Biochemist: Our target is the ChlI/MoxR AAA lid domain-containing protein from an Acidobacteriota bacterium, possibly just one domain of it. The binder is a nanobody of 120 residues, numbered sequentially along the chain.
Target sequence: MQQGFEARDIDSMGLTTLPPDLLAQAQAEVKSVKVEPALFQYIVQIARRTRDWPSLSLGASPRAAISLMVIVRAMAAMDARDYIIPDDVKTAALPVLRHRVVLKPEADLEGLTSDLIISDILKAVEVPK
Starting nanobody: DVQLVESGGGLVQPGGSLRLSCAASGDISDFDEEGWYRQAPGKQRELVATIILGVITEYADSVKGRFTISRDNAKNTVYLQMNSLRPEDTAVYYCNAKDVDILGIPYDYWGQGTLVTVSS

Modelled complex:
């Protein structure tokens, strides 16, 4: 045996061994998490504000709202809840959006970051009660 | 399994209006995205309008201000209101509904299409 040191086994074996019924059960549990209409609007407004924010040259696509929705439902399910809360959205917004926006050059030079800008957006969008 | 059925197509004069309907056999209120696409003879299918999470709308530049997409969850139906129709809007219009699973894998459902002809 020569140098069989390729590190590919984890990726391929992990993907090929996941049982279909476990995936279906996880999907059903996440889908059952309730999202109040006001929180729906909150998620939508956050994504929309990235598209007209002064410090951003490119905002997140409308599909960022879909990604937020999927992630907040998964977070609620992992916390044994069948509903989302505003803190789920606030927590998910940074990791979901930080790679989906582009700063204007002058904002970047002034030391602004995607995380700082997204945090400002979260403060600006009215949190539902 | 979701089935989508379009209706409301037909022959209309330039400047006229039509309303397309897309009735779903299953509950689409939890779907992520619905849309209307069109395909003119000899052309690629193109996006006309989308509605995301029932509230975020996007339109092709060629139809902005003339077409309006909407979703009625109670009727399980997606609409396309088409005003100020032009001969260039002549195409088969297809309804589409998308859902994304927990792994981010998209699932697409398509209708059979409804013909819109804009002609004198």
């Amino acid at each position: 045996m020569q140098q069989g040191f390729e590190a590919r086994d984890i990726d391929s074996m992990g993907l090929t061994t996941l049982p279909p019924d476990l995936l279906a059960q996880a999907q059903a549990e996440v889908k059952s998490v309730k999202v109040e209409p006001a929180l729906f609007q909150y998620i939508v407004q956050i994504a929309r504000r990235t598209r007209d924010w002064p410090s951003l040259s490119l905002g997140a696509s409308p599909r960022a709202a879909i990604s937020l929705m999927v992630i907040v439902r998964a977070m609620a399910a992992m916390d044994a809840r069948d509903y989302i809360i505003p803190d789920d959205v606030k927590t998910a917004a940074l990791p979901v959006l930080r790679h989906r926006v582009v700063l204007k050059p002058e904002a970047d030079l002034e030391g602004l970051t995607s995380d700082l800008i997204i945090s400002d957006i979260l403060k600006a969008v009215e949190v539902p009660k | 399994d979701v089935q989508l059925v379009e209706s409301g197509g037909g022959l209309v004069q330039p400047g006229g209006s039509l309303r397309l309907s897309c009735a779903a056999s299953g509950d689409i209120s939890d779907f992520d995205e619905e849309g209307w696409y069109r395909q003119a003879p000899g052309k690629q299918r193109e996006l006309v309008a989308t509605i995301i999470l029932g509230v975020i709308t996007e339109y092709a530049d060629s139809v902005k201000g003339r077409f309006t997409i909407s979703r009625d969850n109670a009727k399980n139906t997606v609409y396309l209101q088409m005003n100020s129709l032009r001969p260039e809007d002549t195409a088969v219009y297809y309804c589409n509904a998308k859902d994304v699973d927990i792994l981010g894998i998209p699932y697409d459902y398509w209708g059979q299409g409804t013909l819109v002809t804009v002609s004198s």
What does the site look like?

Structural biologist: It is a helical surface. Target residues Leu23, Ala26, Val30, Phe40, Val44, Pro62, Ala65, Ile66, Met69 and Val70 make it largely greasy, while Lys31 and Arg63 add positive charge. In the starting nanobody, CDR1 places Asp32 on Ile66 and Glu33 in a salt bridge with Arg63. CDR2 packs Ile52, Leu53 and Ile56 against the greasy patch. CDR3 brings Asp99 to Lys31 and sets Ile102 and Leu103 near Leu23, Ala26 and Val30.

Biochemist: How firm is all this?

Structural biologist: It is computed, not measured: a structure prediction model supplies the poses, and each effect is the difference between its interface scores for two designs. Whether any of these nanobodies really binds is unknown.

Biochemist: Start in CDR3 with Asp99Tyr. Asp99 forms a salt bridge with the target's Lys31. Is the predicted binding tighter, looser or the same?

Structural biologist: Looser, so the starting nanobody remains the working design. The model finds no reliable placement for Tyr99, so its contacts can't be read. A likely reason is charge: tyrosine has no negative group to pair with Lys31.

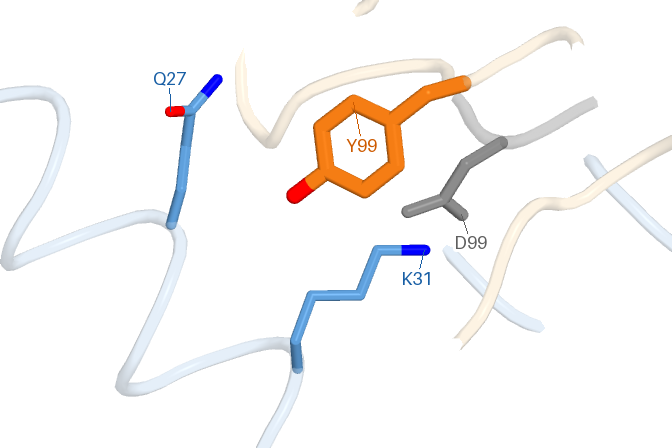
Close-up of Asp99Tyr near target residues Gln27 and Lys31, with the old side chain in gray, the new one in orange and the target's residues in blue. In every panel, a dashed line is a polar contact in that particular model; the text follows the consensus of the predictions, so the two can differ.

Biochemist: Next is Ser29Phe in CDR1. Ser29 has no steady contact with the target. Would you rate the replacement positive, negative or null for predicted affinity?

Structural biologist: Null, most likely, and the working design is unchanged. Phe29 finds no steady contact either. Presumably the added aromatic bulk has little effect because it sits away from the target.

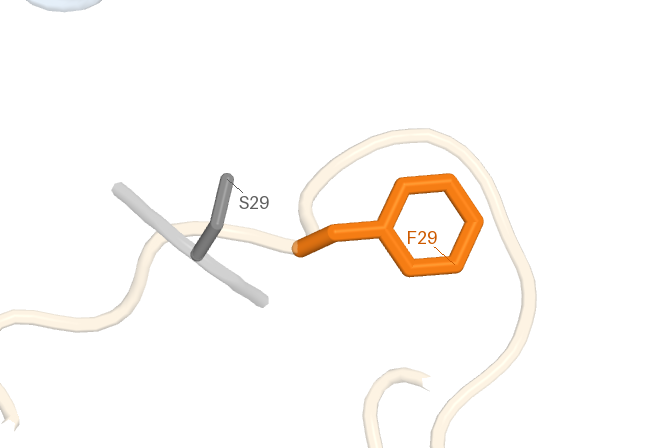
Close-up of Ser29Phe, with the old binder laid onto the new pose and no target residue close enough to be drawn.

Biochemist: Now a CDR2 pair, Ile52Pro/Glu58Asp. Ile52 packs on the target's Ile66, and Glu58 lightly touches Pro62. What does the pair do to predicted binding?

Structural biologist: It erodes it, so neither replacement is kept. Neither new side chain is placed with confidence. Proline offers less greasy surface than isoleucine, and aspartate is shorter than glutamate, so either could cost contact. The design can't say which matters.

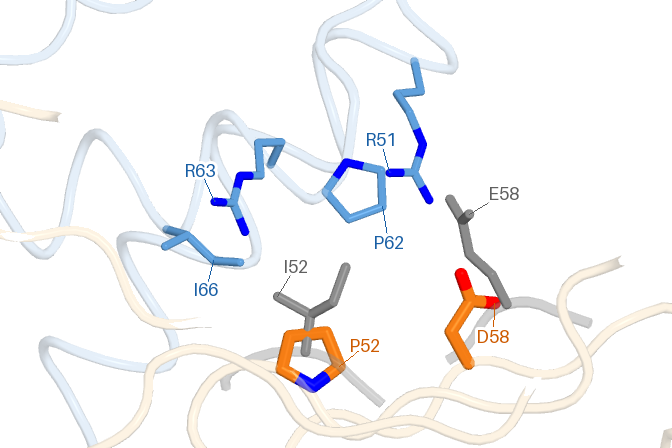
Close-up of Ile52Pro/Glu58Asp near target residues Arg51, Pro62, Arg63 and Ile66.

Biochemist: In CDR3, take Leu103Phe. Leu103 packs on the target's Leu23. Is stronger binding predicted than for the working design?

Structural biologist: No, predicted binding weakens, and Leu103 stays. The model can't settle where Phe103 goes. The ring may simply be too bulky for this spot, though without a dependable pose that is only a guess.

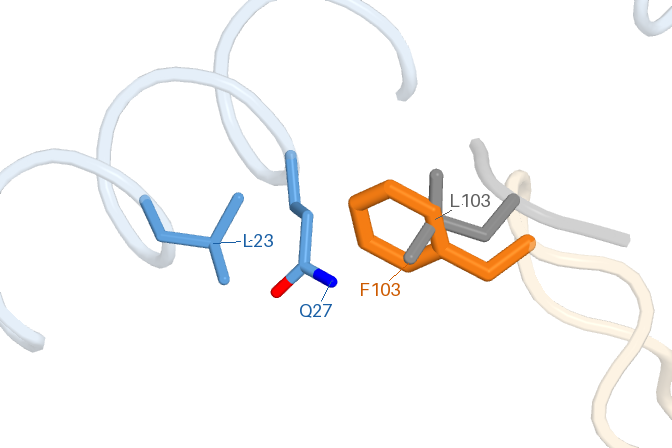
Close-up of Leu103Phe near target residues Leu23 and Gln27.

Biochemist: Same position, different side chain: Leu103Ile, again replacing the leucine that packs on Leu23. Is it predicted to improve on the working design?

Structural biologist: Yes, an improvement, and Ile103 is carried forward. Oddly, Ile103 itself has no steady contact with the target. Instead, its neighbor Ile102 now packs on Leu23. The gain may come from that handover, with a compact side chain at 103 leaving room for it.

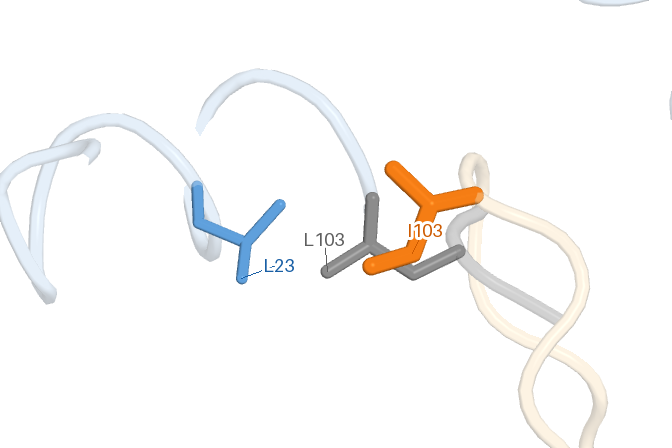
Close-up of Leu103Ile near target residue Leu23.

Biochemist: Back to CDR2 for Val55Thr/Ile56Tyr. Val55 packs on the target's Phe40 and Val44, and Ile56 on Val44 and Pro62. Tighter, looser or the same, by prediction?

Structural biologist: About the same, so the working design keeps Val55 and Ile56. Thr55 holds on to Val44, loses Phe40 and gains a hydrogen bond to Arg48. The Tyr56 side chain hydrogen-bonds to the backbone of Val44 and packs on Val44, Arg48 and Pro62. Elsewhere, Glu58 lets go of Pro62. The new polar contacts probably just offset the greasy ones given up.

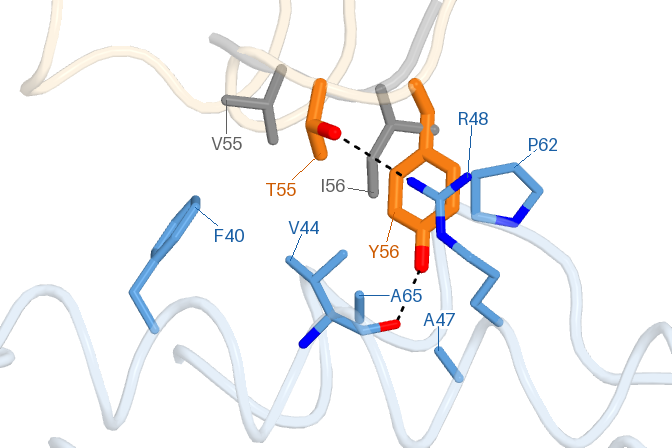
Close-up of Val55Thr/Ile56Tyr near target residues Phe40, Val44, Ala47, Arg48, Pro62 and Ala65.

Biochemist: Then Ile52Met, also in CDR2. In the working design Ile52 packs on the target's Pro62, Arg63 and Ile66. Positive, negative or null for predicted affinity?

Structural biologist: Negative, most likely, and by a large margin. Ile52 stays. No trustworthy position emerges for Met52. Methionine is greasy too, so greasiness alone doesn't seem to be enough; its longer, more flexible chain may suit this spot poorly.

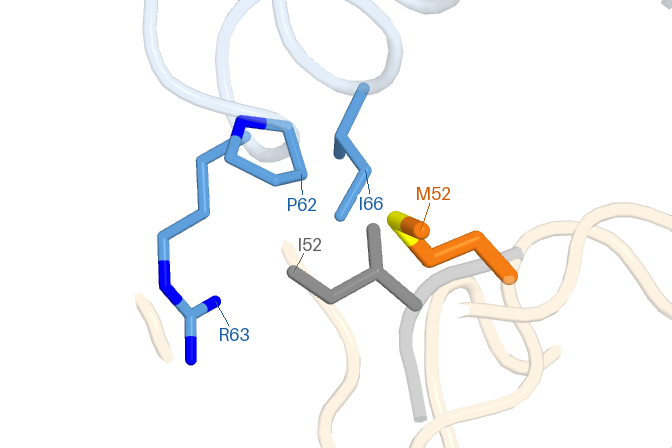
Close-up of Ile52Met near target residues Pro62, Arg63 and Ile66.

Biochemist: Consider Asp32Met/Thr50Trp. Asp32, in CDR1, packs on the target's Ile66, while Thr50, in CDR2, just grazes Arg63. How does the pair change predicted binding?

Structural biologist: It erodes it severely, and the working design stands. Both new side chains are left without a dependable pose. Met32 removes a negative charge from a site that carries Lys31 and Arg63, and Trp50 is far bulkier than threonine. Either could be to blame, or both.

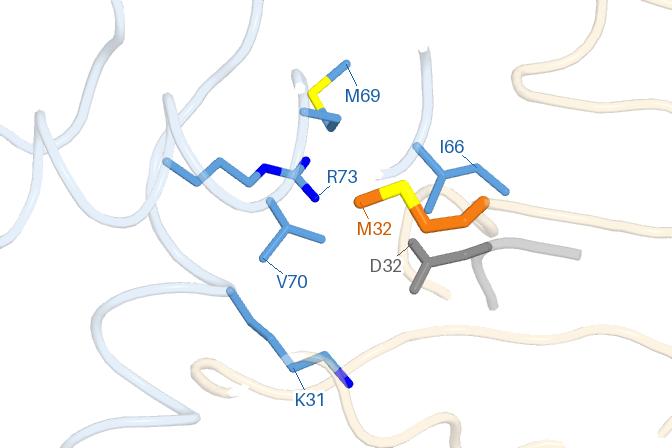
Close-up of Asp32Met near target residues Lys31, Ile66, Met69, Val70 and Arg73.

Biochemist: Pro106Ala sits toward the end of CDR3, where Pro106 has no steady contact with the target. Does the model predict stronger binding than for the working design?

Structural biologist: Yes, stronger binding is predicted, and Ala106 joins the working design. Ala106 doesn't make steady contact either, so the contacts don't explain the gain. An indirect effect on the loop is possible, since alanine restricts the backbone less than proline.

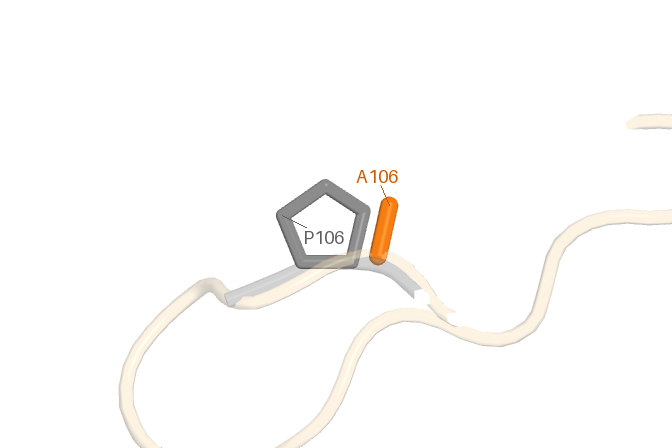
Close-up of Pro106Ala, with no target residue close enough to be drawn.

Biochemist: Another CDR3 pair: Asp101Asn/Gly104Leu. Asp101 makes only slight contact with the target's Gln27 and Val70, and Gly104 has no steady contact. Is this variant predicted to be an improvement?

Structural biologist: Yes, an improvement, and both replacements are carried forward. Asn101 keeps the same slight contacts, while Leu104 now packs on Ser67 and Val70. Added greasy surface at 104 is the visible change and a plausible reason, but the two were never separated, so the credit stays shared.

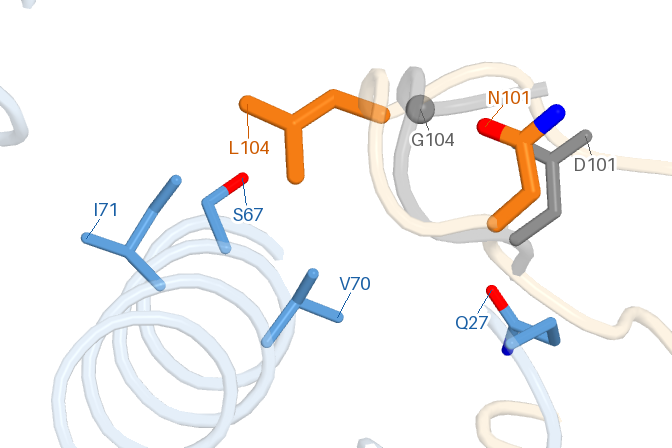
Close-up of Asp101Asn/Gly104Leu near target residues Gln27, Ser67, Val70 and Ile71.

Biochemist: Asp32Tyr/Tyr109Leu returns to CDR1 and adds a change late in CDR3. Asp32 now forms a salt bridge with the target's Lys31 and packs on Ile66; Tyr109 has no steady contact. What is the predicted verdict: tighter, looser or the same?

Structural biologist: Much looser, so both old residues stay. Tyr32 packs on Lys31, Ile66 and Val70, yet the salt bridge is gone, and Leu109 still touches nothing steadily. Losing the charge pair probably hurts more than the extra packing helps, although a part for Leu109 can't be excluded.

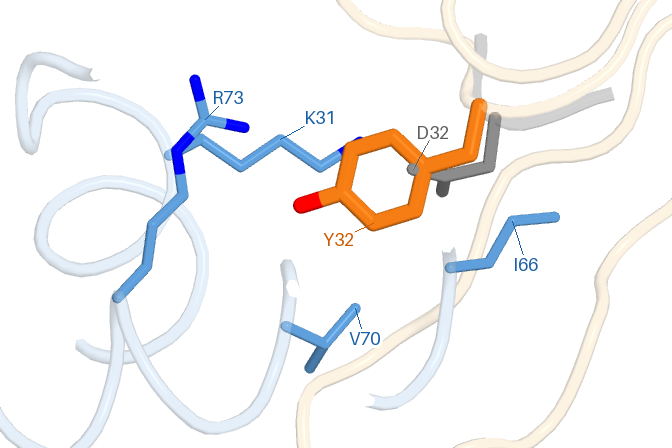
Close-up of Asp32Tyr near target residues Lys31, Ile66, Val70 and Arg73.

Biochemist: Now Asp30Glu/Asn101Phe. Asp30, in CDR1, hydrogen-bonds through its backbone to the target's Lys31. Asn101, in CDR3, lightly touches Gln27 and Val70. How do you rate the pair for predicted affinity?

Structural biologist: Negative, most likely, and strongly so; the working design is kept. Glu30 retains the backbone hydrogen bond, and Phe101 packs on Gln27 and Lys31. But the whole pose shifts: Ile102 loses its backbone hydrogen bond to Gln27 and its packing on Val30, and Leu104 leaves Ser67. The bulky ring at 101 may be what pushes the loop away, though the pair leaves that unproven.

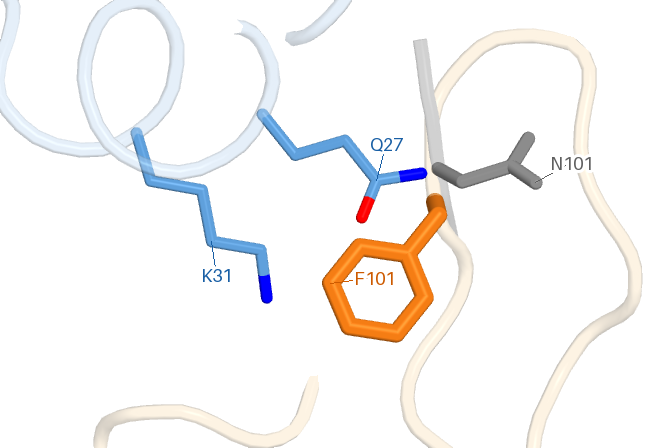
Close-up of Asn101Phe near target residues Gln27 and Lys31.

Biochemist: Leu53Val is a small trim in CDR2. Leu53 packs on the target's Phe40, Ala65 and Ile66. What happens to predicted binding?

Structural biologist: It is eroded, and Leu53 stays. Val53 still packs on the same three residues, so the list of contacts doesn't show the loss. Valine is smaller, so it may simply cover less of that greasy surface.

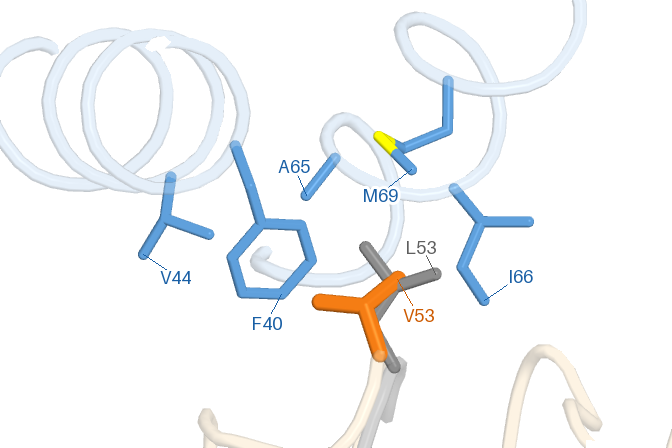
Close-up of Leu53Val near target residues Phe40, Val44, Ala65, Ile66 and Met69.

Biochemist: In CDR3, Ile105Pro replaces a residue with no steady target contact. Is the predicted binding stronger than that of the working design?

Structural biologist: No, it weakens, so Ile105 remains. Pro105 touches nothing steadily, but its neighbors rearrange. Asn101 packs on Gln27, Ile102 on Val70 and Ile103 on Leu23. In exchange, Asp30 loses its backbone hydrogen bond to Lys31, Ile102 its packing on Gln27 and Leu104 its packing on Ser67. Proline's rigid ring probably forces the loop into a less favorable arrangement.

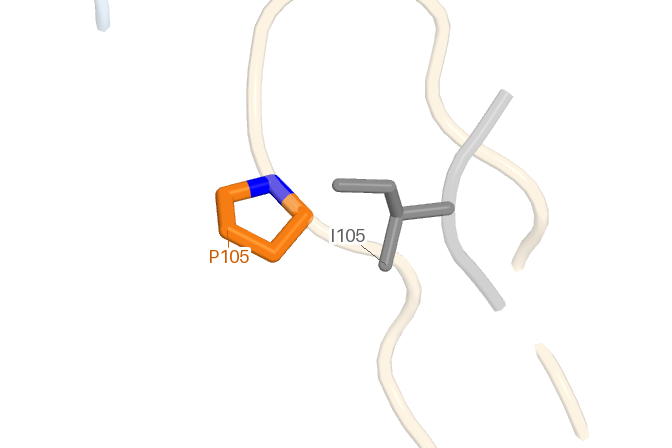
Close-up of Ile105Pro, with the old binder laid onto the new pose and no target residue close enough to be drawn.

Biochemist: Ala106Thr/Tyr109Ile changes two CDR3 residues, neither in steady contact with the target. Is the variant predicted to improve on the working design?

Structural biologist: No, the two are roughly equal, so Ala106 and Tyr109 stay. Thr106 and Ile109 make no steady contact. Glu33 does gain packing on Arg63, and Ile102 on Ala26, without a predicted benefit. Both positions seem to lie outside the main contact area, which would fit a small effect.

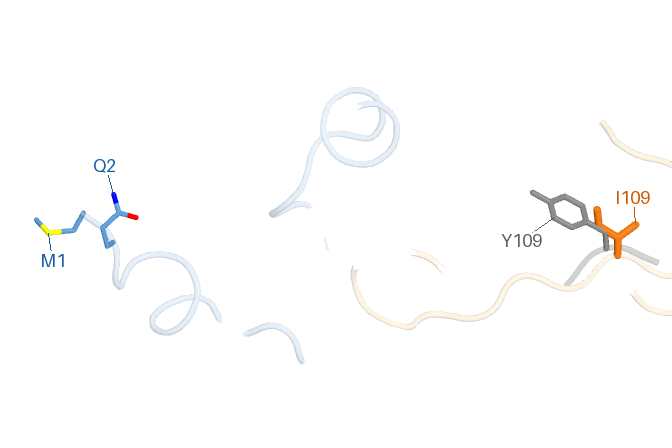
Close-up of Tyr109Ile near target residues Met1 and Gln2.

Biochemist: Asp32Tyr/Leu53Pro changes CDR1 and CDR2 together. Asp32 pairs with the target's Lys31 and packs on Ile66; Leu53 packs on Phe40, Ala65 and Ile66. Tighter, looser or the same, as predicted?

Structural biologist: Looser, by a wide margin, and neither is adopted. The model is unsure where both new side chains sit. The pair removes a negative charge facing Lys31 and shrinks a greasy contact, and either loss could weaken the interface.

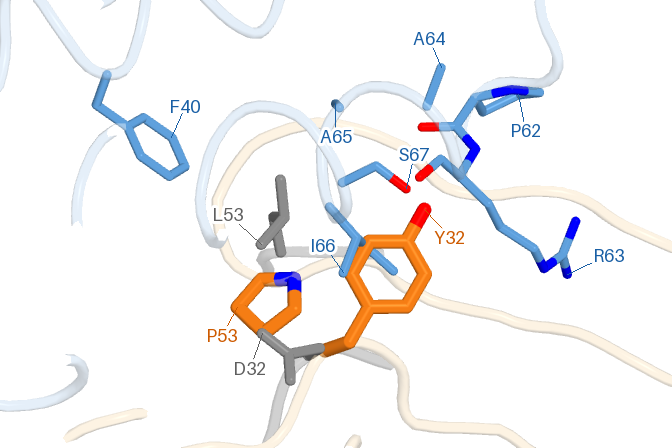
Close-up of Asp32Tyr/Leu53Pro, with the variant laid onto the earlier design's pose, near target residues Phe40, Pro62, Arg63, Ala64, Ala65, Ile66 and Ser67.

Biochemist: Then Leu53Gln/Tyr107His. Leu53 has the same three greasy partners on the target, and Tyr107, in CDR3, has no steady contact. Positive, negative or null for predicted affinity?

Structural biologist: Negative, most likely, and heavily so; the working design holds. Neither Gln53 nor His107 gets a pose worth interpreting. Putting a polar side chain against Phe40, Ala65 and Ile66 is a likely cost, but His107 may contribute as well.

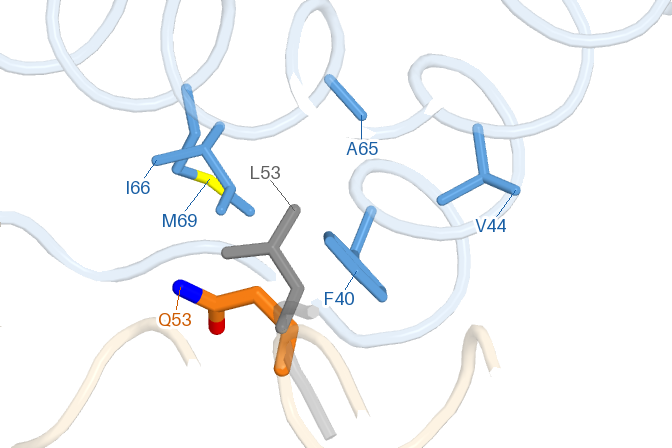
Close-up of Leu53Gln near target residues Phe40, Val44, Ala65, Ile66 and Met69.

Biochemist: And Ile102Trp, in the middle of CDR3? Ile102 packs on the target's Leu23, Gln27 and Val30, and its backbone hydrogen-bonds to Gln27. How does the replacement change predicted binding?

Structural biologist: It erodes it badly, so Ile102 is retained. Trp102 keeps only its packing on Gln27; the contacts with Leu23 and Val30 and the backbone hydrogen bond all disappear. The large ring system is probably too big to sit where isoleucine does.

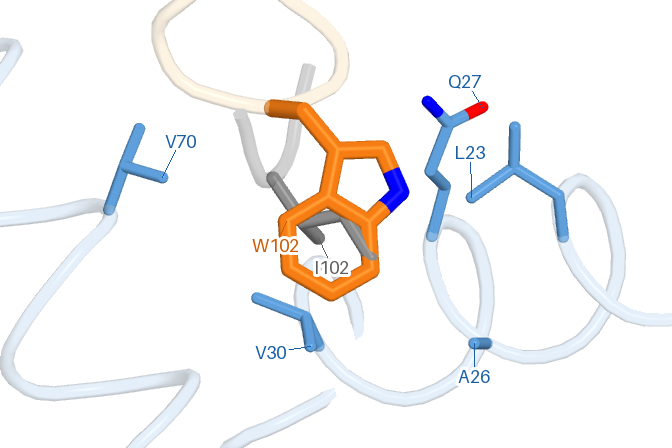
Close-up of Ile102Trp near target residues Leu23, Ala26, Gln27, Val30 and Val70.

Biochemist: Which design comes out on top overall?

Structural biologist: The one carrying Asp101Asn, Leu103Ile, Gly104Leu and Pro106Ala. It is predicted to bind far better than the starting nanobody, with moderate confidence in the modelled interface.
Final nanobody: DVQLVESGGGLVQPGGSLRLSCAASGDISDFDEEGWYRQAPGKQRELVATIILGVITEYADSVKGRFTISRDNAKNTVYLQMNSLRPEDTAVYYCNAKDVNIILIAYDYWGQGTLVTVSS

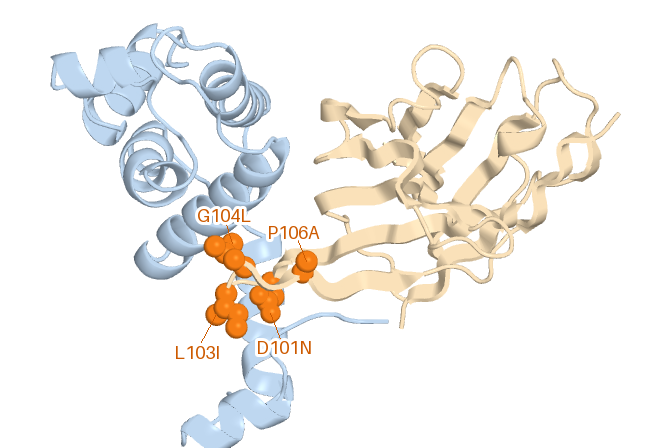
The whole final complex, with the target in pale blue, the binder in pale orange and the side chains that differ from the start as orange spheres.

Biochemist: So what does this target want from a binder?

Structural biologist: The predictions favor greasy side chains of the right size, flanked by negative charge. In CDR2, Ile52 and Leu53 cover Pro62, Ala65, Ile66 and Phe40. Methionine at 52 and even valine at 53 are predicted to cost binding. Nearby, 55 and 56 look more forgiving, since threonine and tyrosine together were neutral.

In CDR3, Ile102 is the central greasy contact, reaching Leu23 and Val30, and tryptophan there is strongly disfavored. Position 103 favors isoleucine over leucine or phenylalanine. Leucine at 104 adds packing on Ser67 and Val70, though its benefit was only seen alongside Asn101.

For charge, keep Asp99 facing Lys31. Asp32 appears to matter too, but every replacement there came with a second change. Glu33 pairs with Arg63 and was never varied.

Biochemist: And what should we avoid?

Structural biologist: The predictions argue against bulky aromatics at 102 and 103, loss of negative charge at 99 and probably 32, and proline at 105. A polar residue at 53 also looks unwise, though it was tried only in a pair. And residues that don't touch the target still deserve attention: Pro106Ala is predicted to help without any steady contact of its own.